User: The target is the YdaS antitoxin of the YdaST toxin-antitoxin system from Burkholderiales, possibly just one domain of it.

Target sequence: MNSFSDALETFGGPGKLARSLGITTQAVCFWRDGKRRIPADQCYRIERAMGGLITRQVLRPKDWQEIWPELVAGYGEPAEPLAAVMMAPAGEGG

The starting design, an 83-residue minibinder: PPEAHLSERQARRLLRRILREFRRHFPNFNFPEGGGSEARNEINFDALLNFGRRKRMISKAVARFLKRNRKKYIREVLEIQAQ

This is the structural model for those sequences.
């Protein structure tokens, strides 16, 4: 059982999510079973509808970093000096 | 079908146990501090009870009792979660 399927059962099943999103139960089942890739805009709707039982990253595991770069750790922060990263962790990177 | 009845203390203790196990299983799930919208709180509460049923921590009768008093027990869950 994949993470989406487990979260769906906790949520109350694919029909409940489908009603919340205004789509068919079959569409949710296709997403659950991996028969269709979940469109990026639907991933956020699913995450919100399910209250965080599943995340966009889990729904799009192969490319979420490119779709939502703001969710990548360290986004918008100043880059650490390359030497500190490449020499980690023998010294405190400075 | 048989009715269940829980005292406030019994219900609070049960909800605390379910919430603890729920958070262990769904570590990225977040109950908003101070509560979310009414609709969000109901969704979260129903998921919590579905979890408790799936893990056999509550009976169907107990789940029905808690759902019948949803607004009261949503507040209890939020209080258990609160600082």
């Amino acid at each position: 059982m994949n993470s989406f399927s487990d979260a769906l059962e906790t949520f109350g099943g694919p029909g409940k999510l489908a009603r919340s999103l205004g789509i068919t139960t079959q569409a949710v089942c296709f997403w659950r079973d991996g028969k269709r890739r979940i469109p990026a805009d639907q991933c956020y709707r699913i995450e919100r509808a399910m209250g965080g039982l599943i995340t966009r990253q889990v729904l799009r595991p192969k490319d979420w970093q490119e779709i939502w770069p703001e969710l990548v750790a360290g986004y918008g922060e100043p880059a650490e000096p390359l030497a500190a990263v490449m020499m980690a962790p023998a010294g405190e990177g400075g | 079908p048989p009715e269940a009845h829980l005292s406030e203390r019994q219900a609070r203790r049960l909800l605390r146990r379910i919430l603890r196990e729920f958070r262990r299983h769904f570590p990225n799930f977040n109950f908003p501090e101070g509560g979310g919208s009414e609709a969000r709180n109901e969704i979260n509460f129903d998921a919590l009870l579905n979890f408790g049923r799936r893990k056999r921590m509550i009976s169907k009768a107990v789940a029905r009792f808690l759902k019948r008093n949803r607004k009261k027990y949503i507040r209890e869950v939020l209080e258990i979660q609160a600082q």

What is the site like?

Advisor: It includes helical target residues D6, A7, E9, T10, F11, K16, R48 and A49, and loop residues G51, G52, L53 and T55. All structures and binding effects here are computed with a model, not measured.

At the start, binder F22, F26 and F29 gather around target L53, and binder H25 hydrogen bonds to target D6. From the binder's second helix, R40 and N50 bond to the target backbone, while R54 forms a salt bridge with target D6.

User: The starting design is the current lead. What does N50->E + R54->D do?

Advisor: The pair is predicted to destabilize the complex. Binder N50 hydrogen bonds to the backbone of target T10 and F11, and binder R54 lies against target D6, E9 and T10. The variant has no reliable placement. Two new carboxylates beside an acidic patch plausibly cause repulsion, though their effects cannot be separated.

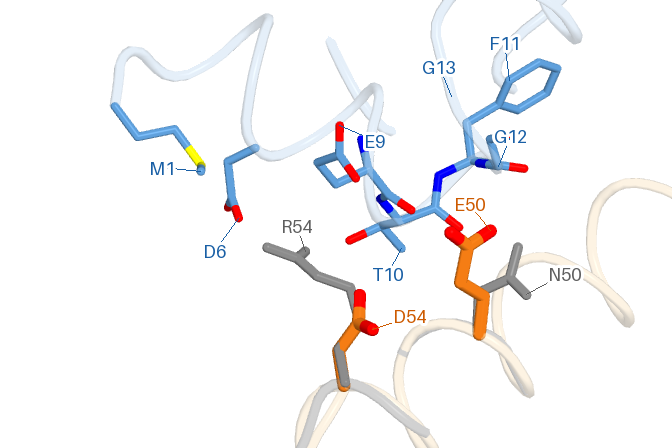
N50->E + R54->D overlaid on the earlier pose near target D6, E9, T10 and F11, with old side chains gray, new ones orange and target residues blue. Here and below, any dashes link polar atoms that lie close in one sampled model; the discussion ignores those that don't recur across predictions.

User: How does I43->L + N50->Y fare?

Advisor: It is predicted to bind worse. Binder I43 only grazes target F11 and A49, whereas binder N50 makes backbone hydrogen bonds that a bulky tyrosine may be unable to reproduce. That is an inference, since the new contacts are uncertain.

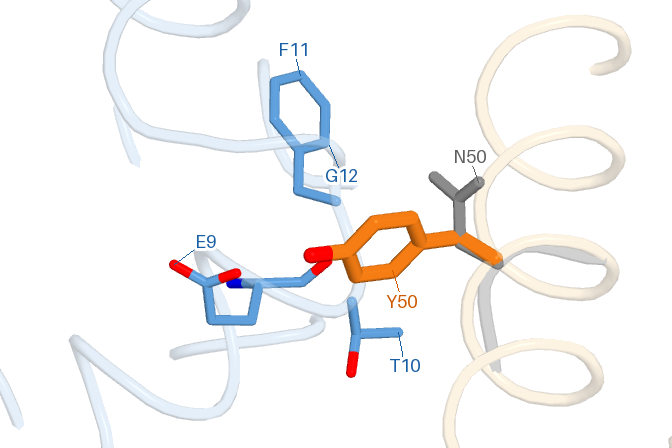
N50->Y overlaid on the earlier pose, beside target E9 through G12.

User: And H25->R + I43->Y?

Advisor: These mutations are predicted to be deleterious. They replace the histidine that bonds to target D6 and put a large ring near target F11 and A49. Either side chain might fit poorly, but no dependable pose emerges to show which.

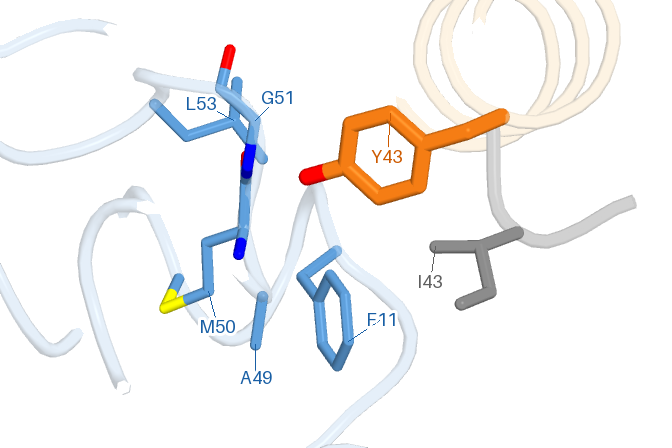
I43->Y with target F11, A49, M50, G51 and L53.

User: What about N44->A + A47->V?

Advisor: This trial is predicted to be neutral, so the current lead stays. Binder V47 packs against target F11 and L53, where alanine only brushed target T10 and L53, while binder position 44 loses a faint touch on target G51. Elsewhere, hydrogen bonds to target R48 and T10 disappear, as does packing on target G52. The gains and losses may cancel.

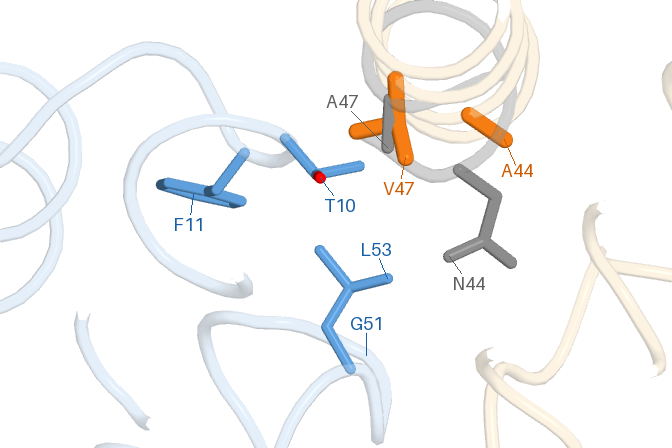
N44->A + A47->V with target T10, F11, G51 and L53.

User: What happens with N50->V + R54->K?

Advisor: The variant is predicted to bind worse, and its position on the target is unresolved. Valine cannot make the side-chain hydrogen bonds of binder N50. Lysine keeps the charge of binder R54, but lacks the broad guanidinium group that may help it reach target D6 and T10 together.

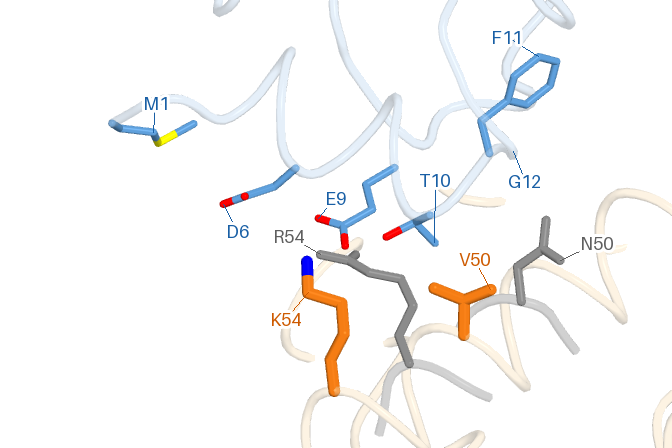
N50->V + R54->K with target D6, E9, T10 and F11.

User: How about F26->N + R54->V?

Advisor: Together they are predicted to destabilize the complex. Binder F26, in a loop, rests on target A7, T10 and L53. A small polar residue probably covers that patch poorly, and valine cannot form the salt bridge to target D6. There is no trustworthy pose to check either idea.

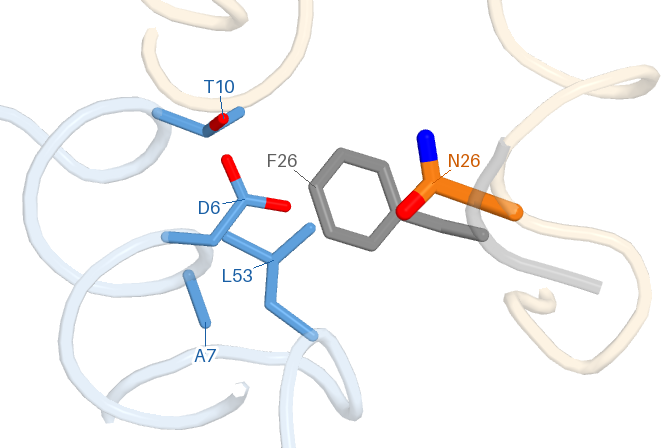
F26->N overlaid on the earlier pose, near target D6, A7, T10 and L53.

User: What does A61->S do?

Advisor: It is predicted to be beneficial, and the variant becomes the current lead. Binder position 61, in the third helix, has no steady target contact as either alanine or serine. Binder R54 gains a salt bridge with target E9, but the contacts do not explain how the serine would bring that about.

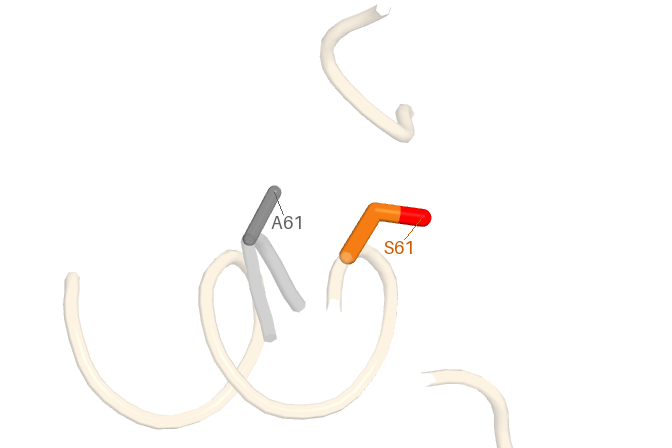
A61->S, with no target residue close enough to be drawn.

User: With S61 in place, what about A39->G + R40->Q?

Advisor: That combination is predicted to be deleterious. Binder A39 makes no lasting target contact, while binder R40 hydrogen bonds to the backbone of target R48 and A49. The variant cannot be placed with confidence. Glycine may loosen the second helix, but this trial does not separate that from the loss of arginine.

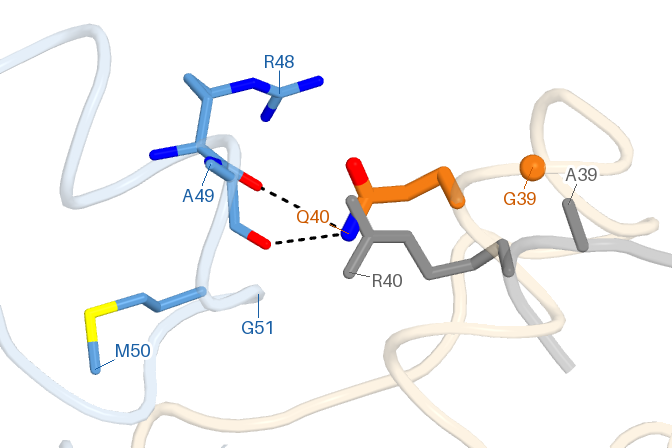
A39->G + R40->Q with target R48 through G51.

User: And F22->V + I43->L?

Advisor: This pair is predicted to stabilize the complex, and both mutations join the current lead. Locally, contact shrinks: binder V22 gives up the packing on target L53, and binder L43 just grazes target K16, where I43 had been resting on target F11.

The binder's loop also shifts its contacts. Its F29 trades packing on target G51 and G52 for a backbone-to-backbone hydrogen bond with G52, and its N28 moves from target T55 to G52. In the second helix, binder F51 gains packing on target T10. The benefit may come from this resettling, with neither mutation separately credited.

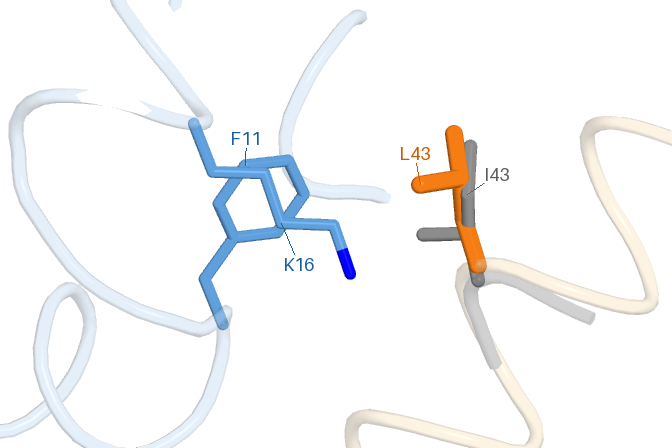
I43->L with target F11 and K16.

User: On that design, what does N50->S do?

Advisor: It is predicted to bind far worse, with no reliable pose. In the current lead, binder N50 packs against target T10 and bonds to its backbone. Serine is also polar but probably too short to do the same. As a lone mutation, it ties the loss to position 50.

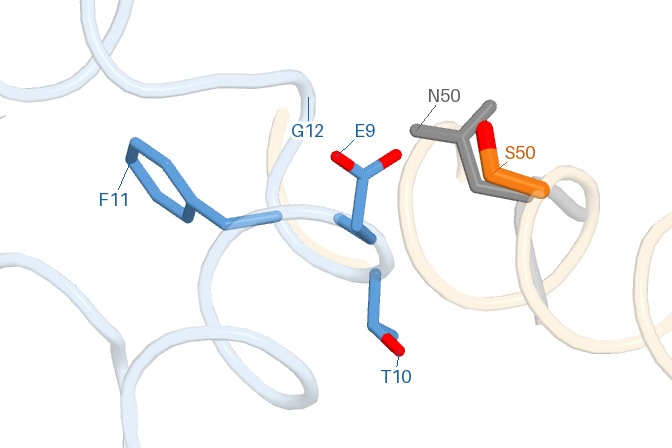
N50->S overlaid on the earlier pose, beside target E9 through G12.

User: What about N50->Y + F51->K?

Advisor: These are predicted to destabilize the complex severely. Binder N50 and F51 both lie against target T10, and the contacts of their replacements are unresolved. Tyrosine may crowd the spot, while lysine puts a charge where a ring had packed.

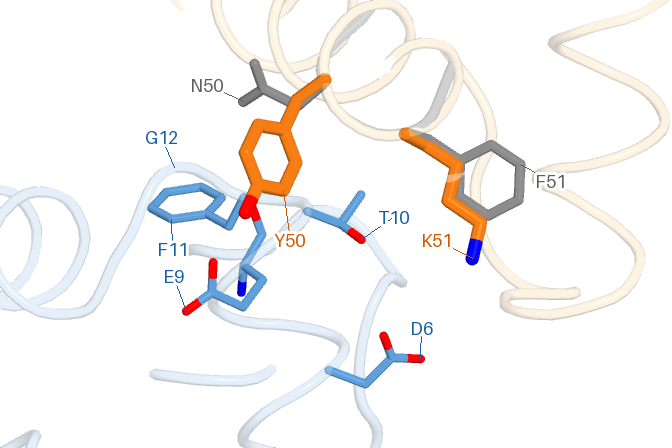
N50->Y + F51->K overlaid on the earlier pose, near target D6, E9, T10 and F11.

User: How does N28->G + L43->F fare?

Advisor: The trial is predicted to be strongly deleterious, and yields no convincing placement. Glycine removes the binder side chain resting on target G52 and may make the loop floppier. Phenylalanine could be too bulky where binder L43 skims target K16. Either or both could be responsible.

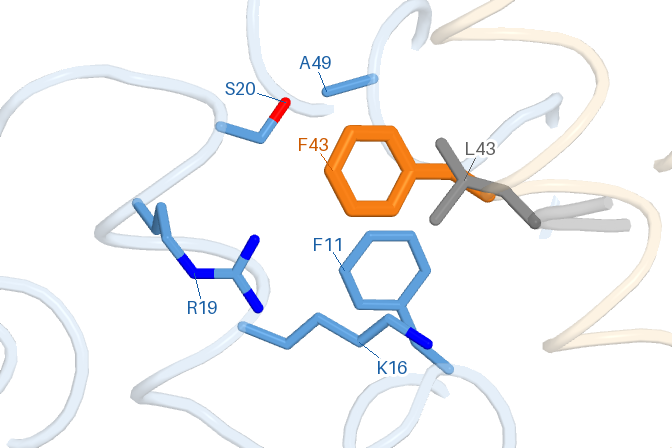
L43->F with target F11, K16, R19, S20 and A49.

User: And F26->V alone?

Advisor: Binding is predicted to be much worse. The ring of binder F26 spans target D6, A7, T10 and L53, linking the helix and loop parts of the site. Valine is hydrophobic but likely too small to bridge them, although its own contacts are uncertain.

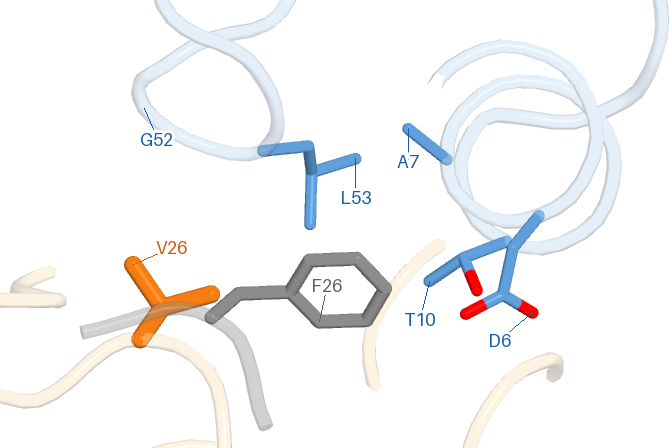
F26->V overlaid on the earlier pose, near target D6, A7, T10 and L53.

User: What comes of R40->Q + F51->H?

Advisor: This variant is predicted to bind better and becomes the current lead. Binder Q40 keeps the hydrogen bonds to the backbone of target R48 and A49, so they need no positive charge. Binder H51 still packs against target T10 and adds a hydrogen bond to it, while binder N28 regains contact with target T55.

A polar ring suits threonine, which has both a methyl and a hydroxyl group, but the histidine's contribution is not isolated. Since glutamine is accommodated here, the earlier loss with A39->G + R40->Q may reflect the glycine or the different background.

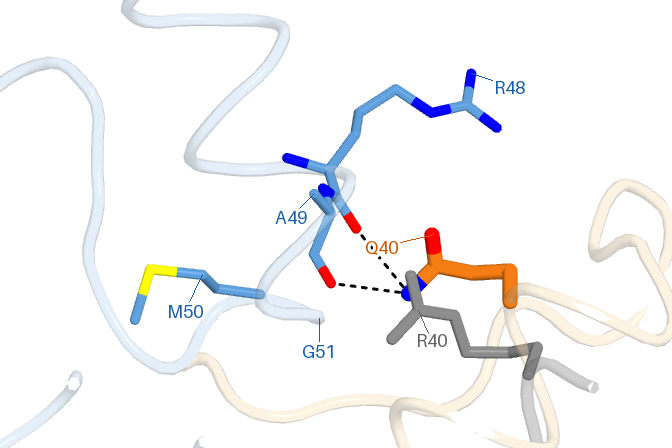
R40->Q with target R48 through G51.

User: From there, what does F29->P + R54->K do?

Advisor: It is predicted to destabilize the complex. Proline, which has no backbone NH, loses both the hydrogen bond of binder F29 to target G52 and its packing on target L53. Binder K54 keeps the salt bridges with target D6 and E9, but drops arginine's hydrogen bonds to target T10 and the D6 backbone.

Binder N30 and Q40 also lose bonds to target G51 and R48, respectively. Binder F31 settles against target G51 and L53, apparently without making up the difference, and binder E33 comes near the like-charged target E47.

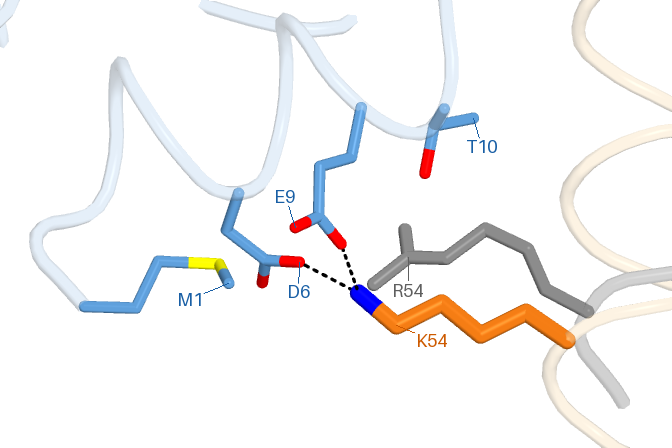
R54->K with target M1, D6, E9 and T10.

User: How about F26->L?

Advisor: Leucine is predicted to be highly deleterious, leaving no well-defined pose. Though larger than valine, it too seems unable to replace phenylalanine across target D6, A7, T10 and L53. This suggests that the patch favors a broad, flat ring over hydrophobicity alone.

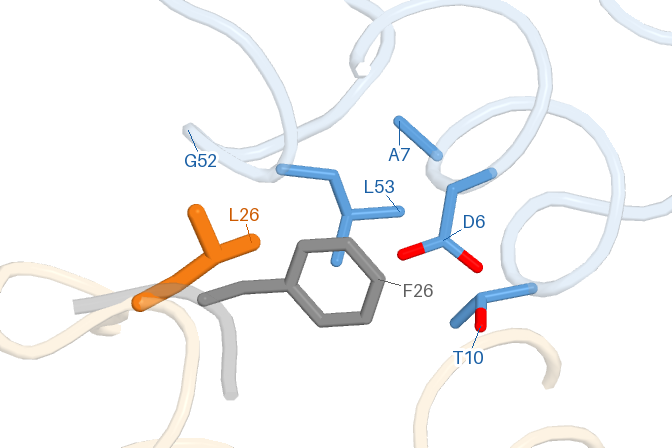
F26->L overlaid on the earlier pose, near target D6, A7, T10 and L53.

User: And N50->H?

Advisor: This mutation is predicted to destabilize the complex greatly. Binder H50 still touches target T10, but its hydrogen bond goes to the backbone of target E9 instead of T10. Meanwhile, binder H25 and R54 lose their hydrogen bonds to target D6, and the salt bridge to D6 goes too. The ring may push the binder out of register.

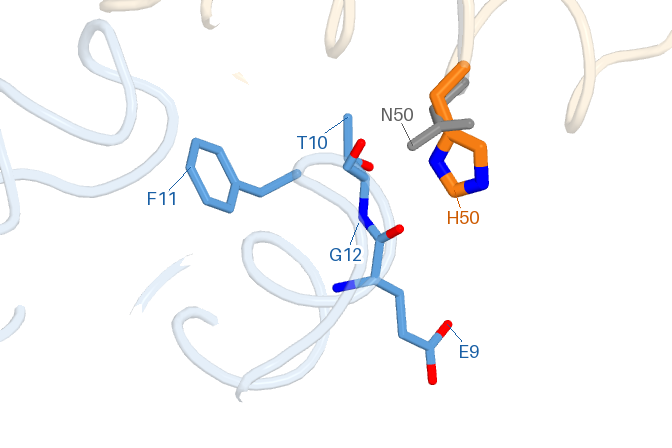
N50->H with target E9 through G12.

User: Which design is best overall?

Advisor: The one carrying F22->V + R40->Q + I43->L + F51->H + A61->S, which is predicted to bind far better than the start and has a confidently modelled interface.

Its sequence: PPEAHLSERQARRLLRRILREVRRHFPNFNFPEGGGSEAQNELNFDALLNHGRRKRMISKSVARFLKRNRKKYIREVLEIQAQ

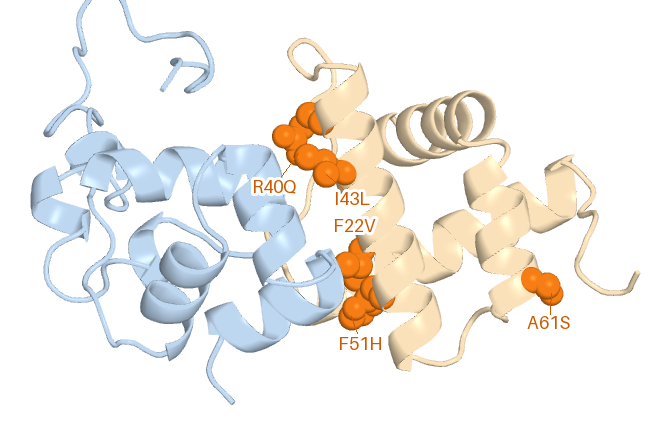
The whole final complex, with the target pale blue, the binder pale orange and side chains that differ from the start as orange spheres.

User: What does this target want from a binder?

Advisor: The predictions most clearly favor phenylalanine at binder position 26, bridging target A7, T10 and L53, and asparagine at binder position 50, bonding to the backbone of target T10. Single mutations at either carry a large predicted cost.

With evidence only from paired mutations, they also favor binder R54 against target D6, E9 and T10, and a loop in which binder F29 and N30 pair with the backbone of target G52 and G51. In the best design, binder H25 bonds to target D6, binder H51 to target T10, and binder Q40 to the backbone of target R48 and A49. Binder L43 lies on target F11, and binder D46 forms a salt bridge with target K16.

The predictions argue against aliphatic replacements for binder F26 and against shorter or bulkier substitutes for binder N50. More tentatively, they disfavor acids facing target D6 and E9, aromatic rings at binder position 43, and glycine or proline in the binder's contact loop.